# Minibinder design against a Tistrella pyridoxamine 5'-phosphate oxidase N-terminal domain-containing protein

Target sequence: MVTIPAAEAAVLEALPFFMLGTVDATGAADCSHRGRMPRGEAGLRAEEGTHDPLVKVTGPRRLVFPDYKGNAMFNSLGNLIQRPAVSLLFLDFARGLRLRVDGDAVIHDDPARWPDAWHGWWPAALRCVEVAVTGYDAGSAGTVPRLRLDEAAVTPLR

Starting minibinder: MEEVTLKYIIENDPDKEEIDLAIDVLKAYYKSYYKSYKKYKDVDVTVRLDGNTLNVIIELEEKD

Co-folded model of the target and the binder:
Amino acid sequence: MVTIPAAEAAVLEALPFFMLGTVDATGAADCSHRGRMPRGEAGLRAEEGTHDPLVKVTGPRRLVFPDYKGNAMFNSLGNLIQRPAVSLLFLDFARGLRLRVDGDAVIHDDPARWPDAWHGWWPAALRCVEVAVTGYDAGSAGTVPRLRLDEAAVTPLR
Amino acid sequence: MEEVTLKYIIENDPDKEEIDLAIDVLKAYYKSYYKSYKKYKDVDVTVRLDGNTLNVIIELEEKD
Repeated sequence: MVTIPAAEAAVLEALPFFMLGTVDATGAADCSHRGRMPRGEAGLRAEEGTHDPLVKVTGPRRLVFPDYKGNAMFNSLGNLIQRPAVSLLFLDFARGLRLRVDGDAVIHDDPARWPDAWHGWWPAALRCVEVAVTGYDAGSAGTVPRLRLDEAAVTPLR
Repeated sequence: MEEVTLKYIIENDPDKEEIDLAIDVLKAYYKSYYKSYKKYKDVDVTVRLDGNTLNVIIELEEKD
């Protein structure tokens, strides 16, 4: 069964970063990175509740992520129009794990047709990419540093 | 000029390549994160390894 486990869904949604892998028209690989959009003004404390979700796992084989103005995602999106195959690589520093989602992407570029939930998650998004998941792999430990944020040492803006 | 600092404690035994990857990812993440705010015209991110700690220093310059 090729599904994202429910316990992993919340992890993926809250991670700070993923790398998006796509294939251009010639078959060459392309890679871009995506972070979480802050909600509100910069300089708020780095609490998770002040950021839009990184992605949302909308079903066991469904994942959606946003695209914002200024992401410079045009290479990745152009590739997805030609070839829908996509890989998402998440670095879970808390567990020291690489997490990989493979699938086929559909671009949703008409916000008037989106489910209401997507507007709630990503009010600033210009478009969303929906992934039909074909594989999920929580890779082996030790290929990524295991990092813990020292909350006492964080110096917020302002 | 504003500054944000964060400290990450390394809890396993990564090799140099794994640490360099984490440094590059943290730099890219924080630069992209703060550049998404309209009020900043320049964002510099430095990540330094100090013992078992990655120190992230983010320097932010506001638009006039």

None of these binders has been made or assayed, so every structure and binding effect is a prediction.

## The first strand and the loop that follows

Does E2->D/E3->D hurt the binder's binding? No, predicted binding is essentially unchanged. These glutamates begin the binder's first strand and only graze the target's T155 to L157 stretch. Aspartate keeps the charge with less reach: D2 has no lasting contact, and D3 just brushes target T155 and L157. There was probably little to lose. The starting design remains the parent sequence, against which each round is judged.

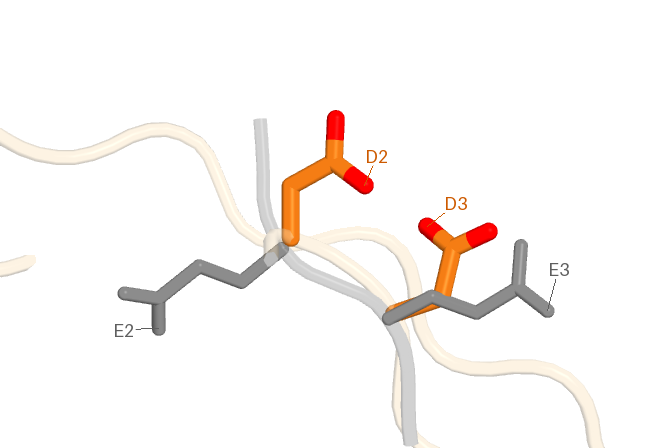
E2->D/E3->D, with old side chains in gray and new ones in orange; target residues, blue in these close-ups, are too distant to appear here. Each close-up shows one of several predicted models, with close polar atoms joined by dashes; the description keeps to bonds found in a majority of the models.

What is the verdict on L6->M/Y40->F? Neutral, by prediction. Methionine, another flexible hydrophobic residue, takes over the strand leucine's contact with target L149. In a binder loop, F40 settles against target L157, which tyrosine hardly reached, while binder Y37 loses target E41. The replacements are not kept.

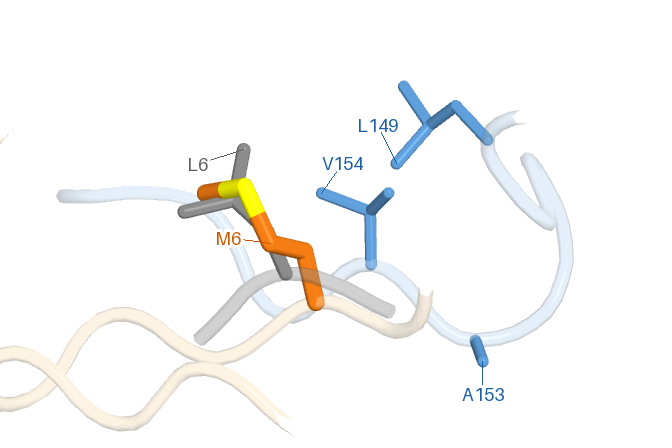
L6->M beside target L149, A153 and V154.

Does the L6->Y/Y40->R variant retain, exceed or fall short of the parent sequence's binding? It is predicted to retain it. The larger Y6 still meets target L149 and also reaches V154, whereas R40 finds no steady partner. Binder Y33 and Y37 lose their packing against target H51 and E41, respectively. Position 6 seems to accept several bulky side chains, but the parent sequence stays.

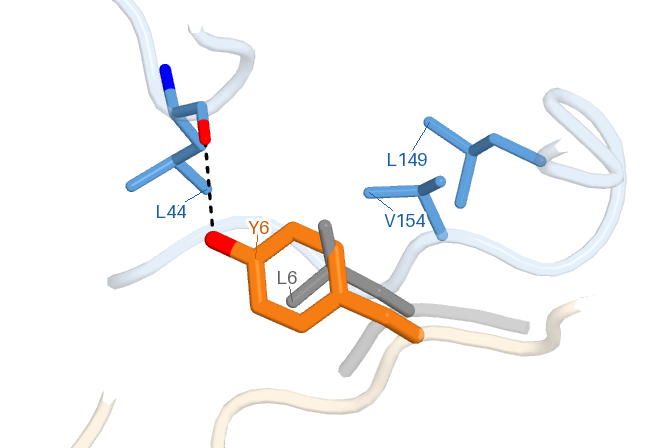
L6->Y beside target L44, L149 and V154.

True or false: would N12->D boost the binder's affinity for the target? False; predicted affinity stays level. In the loop after the first strand, N12 hydrogen-bonds to the backbone of target V144 and R146. Aspartate has a similar shape but no side-chain hydrogen to donate. It loses the V144 bond while keeping the R146 bond and the contacts with P145 and R146. It is not adopted in this round.

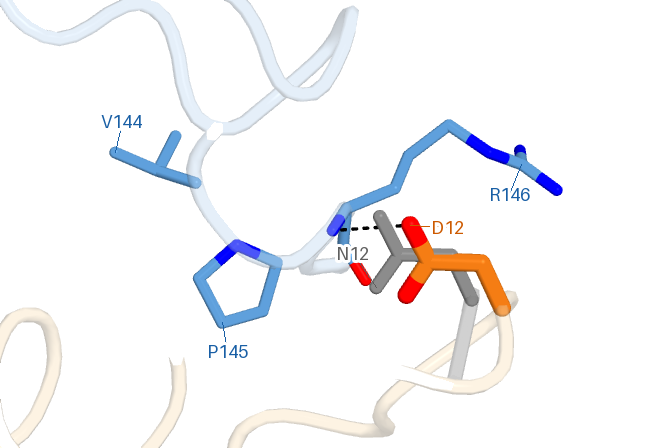
N12->D with target V144, P145 and R146.

Would E2->L/N12->D be a step backward for this binder? No, it is a predicted step forward. D12 behaves as before, while L2 lays a nonpolar side chain against target P156, where glutamate offered almost no contact.

The strand pairing also shifts. Binder M1 gains a backbone hydrogen bond with target L157, and binder E3 replaces T5 as the backbone partner of target T155. Since N12->D alone was neutral, leucine is the likelier cause, although it is never tried alone. Both replacements enter the parent sequence.

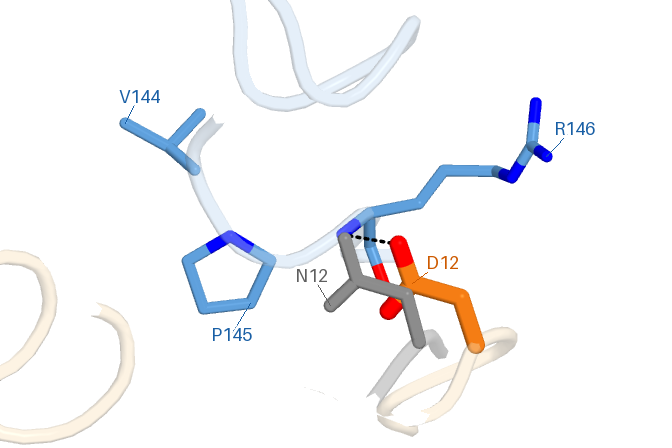
N12->D, from E2->L/N12->D, with target V144, P145 and R146.

Does E11->M hurt binding? Yes, predicted binding weakens. Methionine keeps this loop residue's backbone bond to target R146 and adds contact with L147, but it cannot form glutamate's salt bridge with target R148. Binder D12 also trades its packing and its bond to the R146 backbone for a salt bridge with that arginine. An acid appears to suit this arginine-rich edge better, and E11 stays.

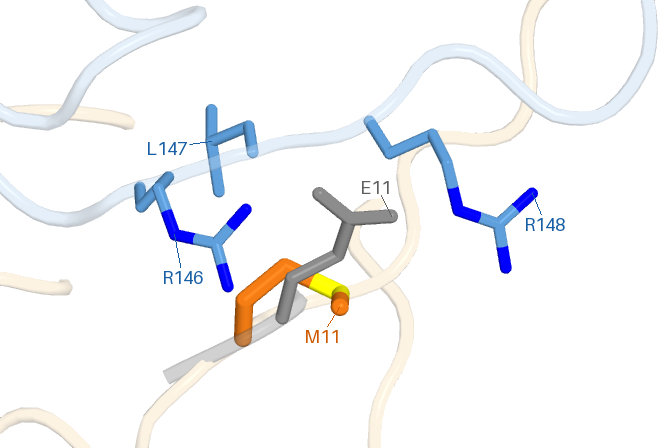
E11->M against target R146, L147 and R148.

## The helix face

What is the verdict on E18->A? The prediction is neutral. Early in the binder's helix, E18 hydrogen-bonds to target T143 and rests against T143 and P145. Alanine gives up the bond but still touches both residues, which may be enough in this sequence. The replacement is not kept.

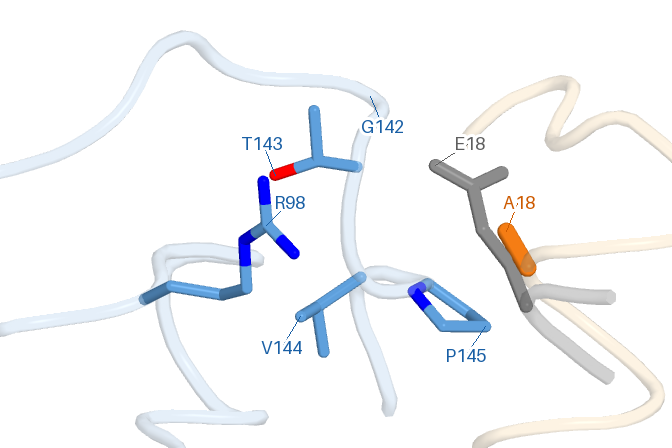
E18->A near target R98 and G142 through P145.

Does the Y29->H variant retain, exceed or fall short of the parent sequence's binding? It is predicted to exceed it. Midway along the helix, Y29 lies against target P16 and F17. The smaller histidine ring preserves both contacts and adds a hydrogen bond to target H33, so its ring nitrogens plausibly suit this partly polar patch. Elsewhere, binder E17 gains a salt bridge with target R98, and binder V25 loses target F93. H29 joins the parent sequence.

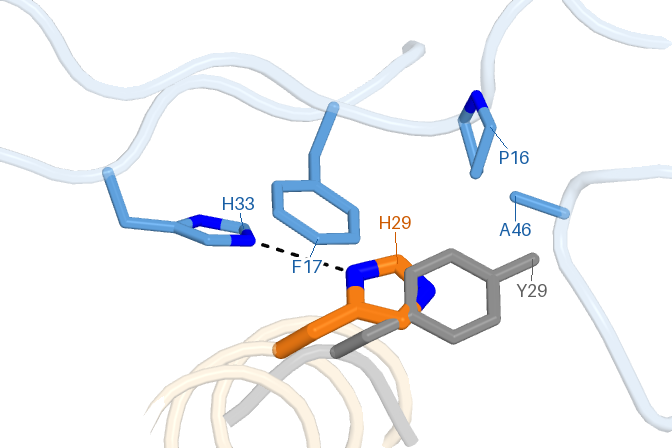
Y29->H among target P16, F17, H33 and A46.

## The strand pairing

True or false: would V4->A raise affinity? False; predicted affinity goes down. In the parent sequence, the branched V4 side chain rests against target L44. Alanine instead sits by target P156 and L157, and the strand slips: binder T5 pairs with target T155 again, M1 loses L157, and L2 moves from P156 to R158. Valine's bulk probably helps hold the alignment gained with E2->L/N12->D, and it is retained.

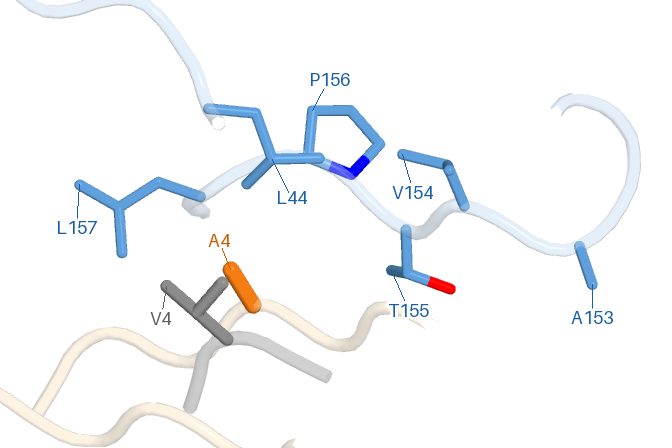
V4->A with target L44 and A153 through L157.

Would V4->A/T5->S be a step backward? Yes, predicted binding worsens. The same slip occurs, with A4 leaving target L44 for P156 and L157. Binder T5 had a backbone bond to target A153, whereas S5 bonds to T155. Because V4->A is harmful alone, serine need not be at fault, but it brings no rescue. Neither is kept.

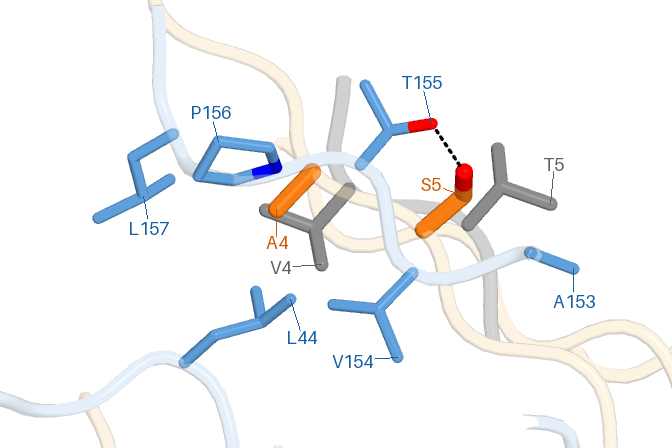
V4->A/T5->S with target L44 and A153 through L157.

Does K7->R hurt binding? No, computed binding is about the same. This strand residue pairs through its backbone with target D150 and E151. Arginine preserves that pairing and adds salt bridges to both acids. The contacts do not explain the lack of gain, though exposed salt bridges often contribute little because water competes for the charges. K7 stays.

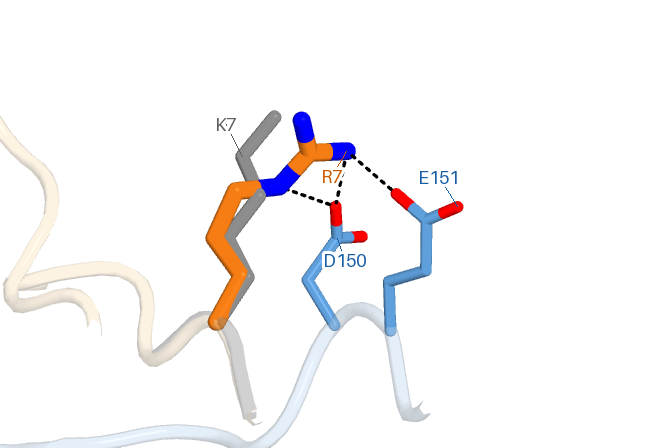
K7->R beside target D150 and E151.

## Side chains of the helix and strand

What is the verdict on E18->A now that the parent sequence carries H29? Detrimental, by prediction. Alanine again loses the hydrogen bond to target T143, but this time it also loses P145. The salt bridge from binder E17 to target R98 disappears, as does the contact between binder Y33 and target L44. These wider losses may outweigh new contacts with target P38 and E41. A replacement tolerated in one sequence can be costly in a close relative, and E18 remains.

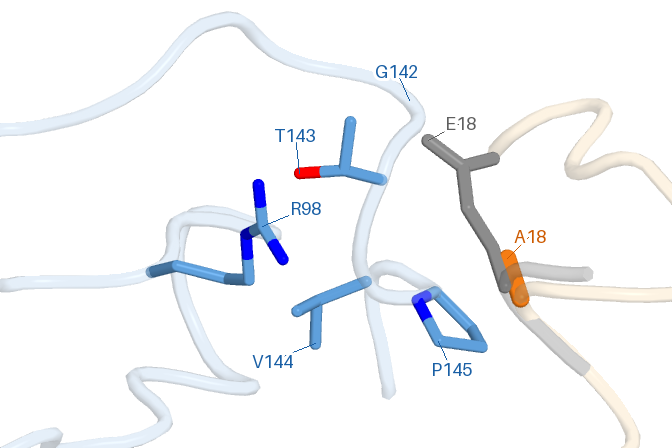
E18->A in the H29 binder, near target R98 and G142 through P145.

Does the Y37->F variant retain, exceed or fall short of the parent sequence's binding? It is expected to retain it. Late in the helix, phenylalanine keeps tyrosine's contacts with target P38 and A42. Lacking the hydroxyl, it loses the hydrogen bond to target H51, which therefore seems dispensable. The parent sequence is unchanged.

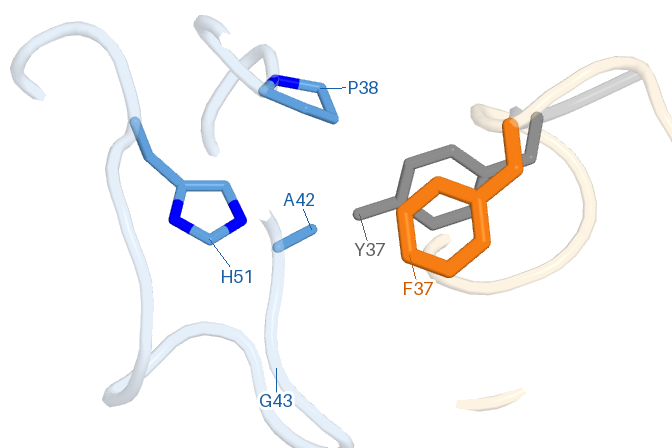
Y37->F with target P38, A42, G43 and H51.

True or false: would Y8->W strengthen binding? False; predicted affinity falls. On the first strand, Y8 lies against target L147 and L149. Tryptophan keeps both and adds R148, and binder Y30 gains target A46 and E47. However, binder V4 loses target L44, L6 loses R45, and E17 loses its salt bridge to R98. The larger ring may disturb how the neighboring surfaces fit together. Y8 is kept.

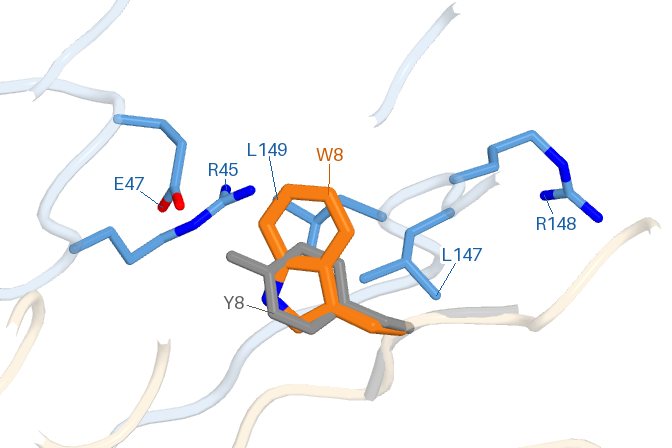
Y8->W among target R45, E47, L147, R148 and L149.

Would K7->R/L21->F be a step backward? No, the prediction is more like standing still. R7 again forms salt bridges with target D150 and E151. On the helix, L21 scarcely reaches target R98 and V144, while the larger F21 contacts both, along with L91. These gains may be offset by the loss of binder E17's salt bridge to R98 and binder Y37's bond to target H51. The pair is not adopted.

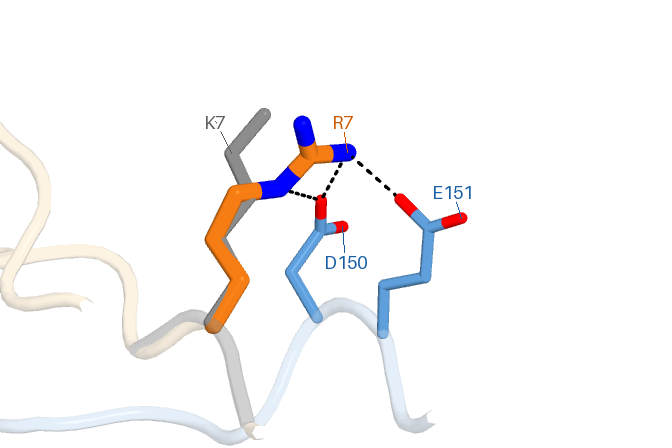
K7->R, from K7->R/L21->F, beside target D150 and E151.

Does S32->L/Y37->M hurt binding? No, modelled binding holds about steady. On the helix, L32 makes fuller contact with target H33 than serine did, but binder H29 loses its hydrogen bond to that histidine. M37 keeps target A42 while giving up P38 and H51. Gains and losses may cancel, and the parent sequence stands.

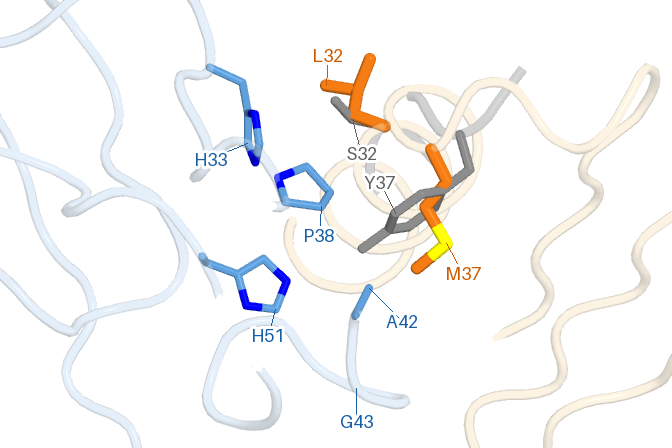
S32->L/Y37->M with target H33, P38, A42, G43 and H51.

## The helix against the target's G43 to H51 loop

What is the verdict on E3->R/Y33->E? It is predicted to be detrimental. Despite the reversed charge, R3 keeps the backbone bond to target T155 and the contact with L157. Binder Y33 had nestled against target G43 through A46 and H51, hydrogen-bonding to the backbone of G43 and R45. Glutamate, with no ring and no hydroxyl donor, makes no lasting contact there. That points to position 33, although the replacements are not tried separately. Both are dropped.

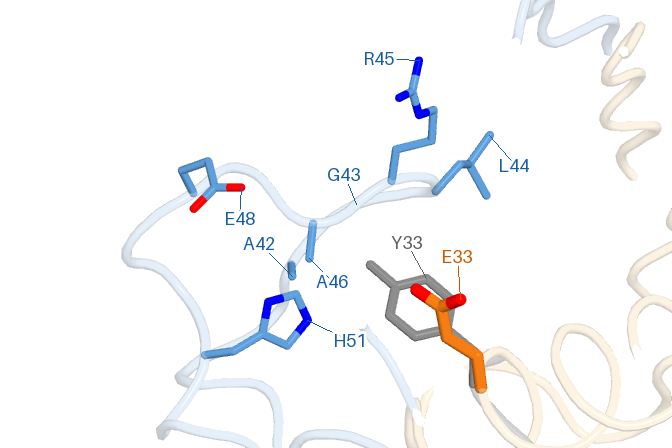
Y33->E by target A42 through A46, E48 and H51.

Does the I10->V/Y33->W variant retain, exceed or fall short of the parent sequence's binding? It is predicted to fall far short. On the strand, the shorter V10 still touches target L147. W33 keeps only target H51, losing tyrosine's backbone hydrogen bonds and its other contacts with the loop. Binder D12 also loses its packing against target P145 and its bond to the R146 backbone. Tryptophan probably fits the loop poorly, but valine may share responsibility. Neither is carried forward.

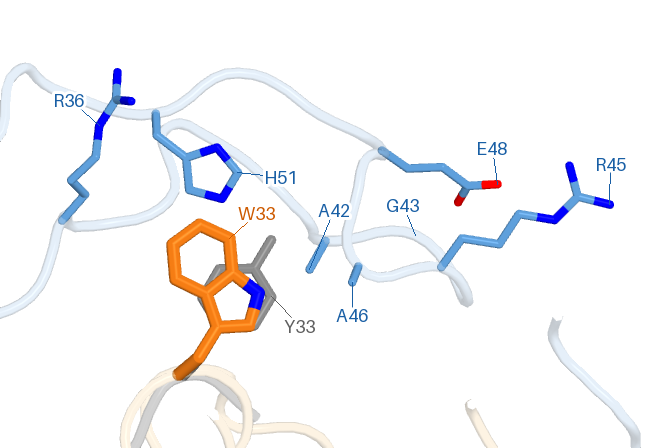
Y33->W by target R36, A42, G43, R45, A46, E48 and H51.

## The whole interface

The best design carries E2->L/N12->D/Y29->H. It is predicted to bind far better than the starting design, and its interface is modelled with confidence.

Final sequence: MLEVTLKYIIEDDPDKEEIDLAIDVLKAHYKSYYKSYKKYKDVDVTVRLDGNTLNVIIELEEKD

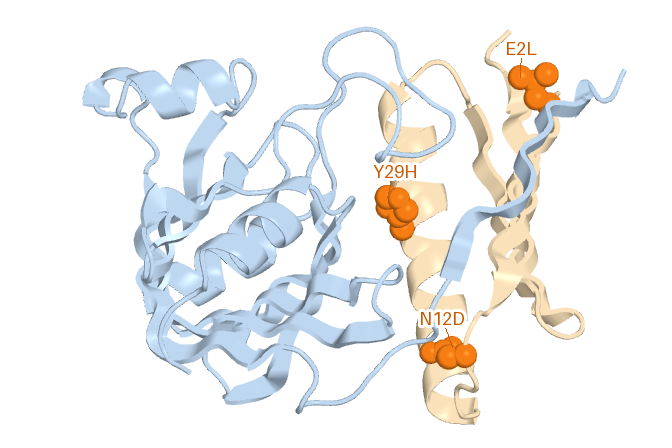
The final complex, with the target pale blue, the binder pale orange and the side chains that differ from the start as orange spheres.

The predictions favor a binder strand that pairs along the target's R146 to L157 stretch. Nonpolar L2 and V4 meet target P156 and L44 and appear to set the alignment. Binder Y8 and I10 cover target L147, and an acid at position 11 complements the target's R146 and R148.

On the helix, they favor E18 at target T143, with nonpolar A22 and V25 against the patch formed by target F17, L91, F93 and P145. A compact, hydrogen-bonding ring at position 29 suits target P16, F17 and H33. Tyrosine at position 33 supplies both a ring and a hydrogen-bond donor for the target's G43 to H51 loop.

Binder positions 6, 7 and 37 appear tolerant, though added contacts at 6 and 7 bring no predicted gain. The predictions argue against shrinking V4, enlarging Y8, removing the charge at 11, or trimming E18 once H29 is present. They also disfavor glutamate or tryptophan at position 33, with the caution that each was tried only alongside another replacement.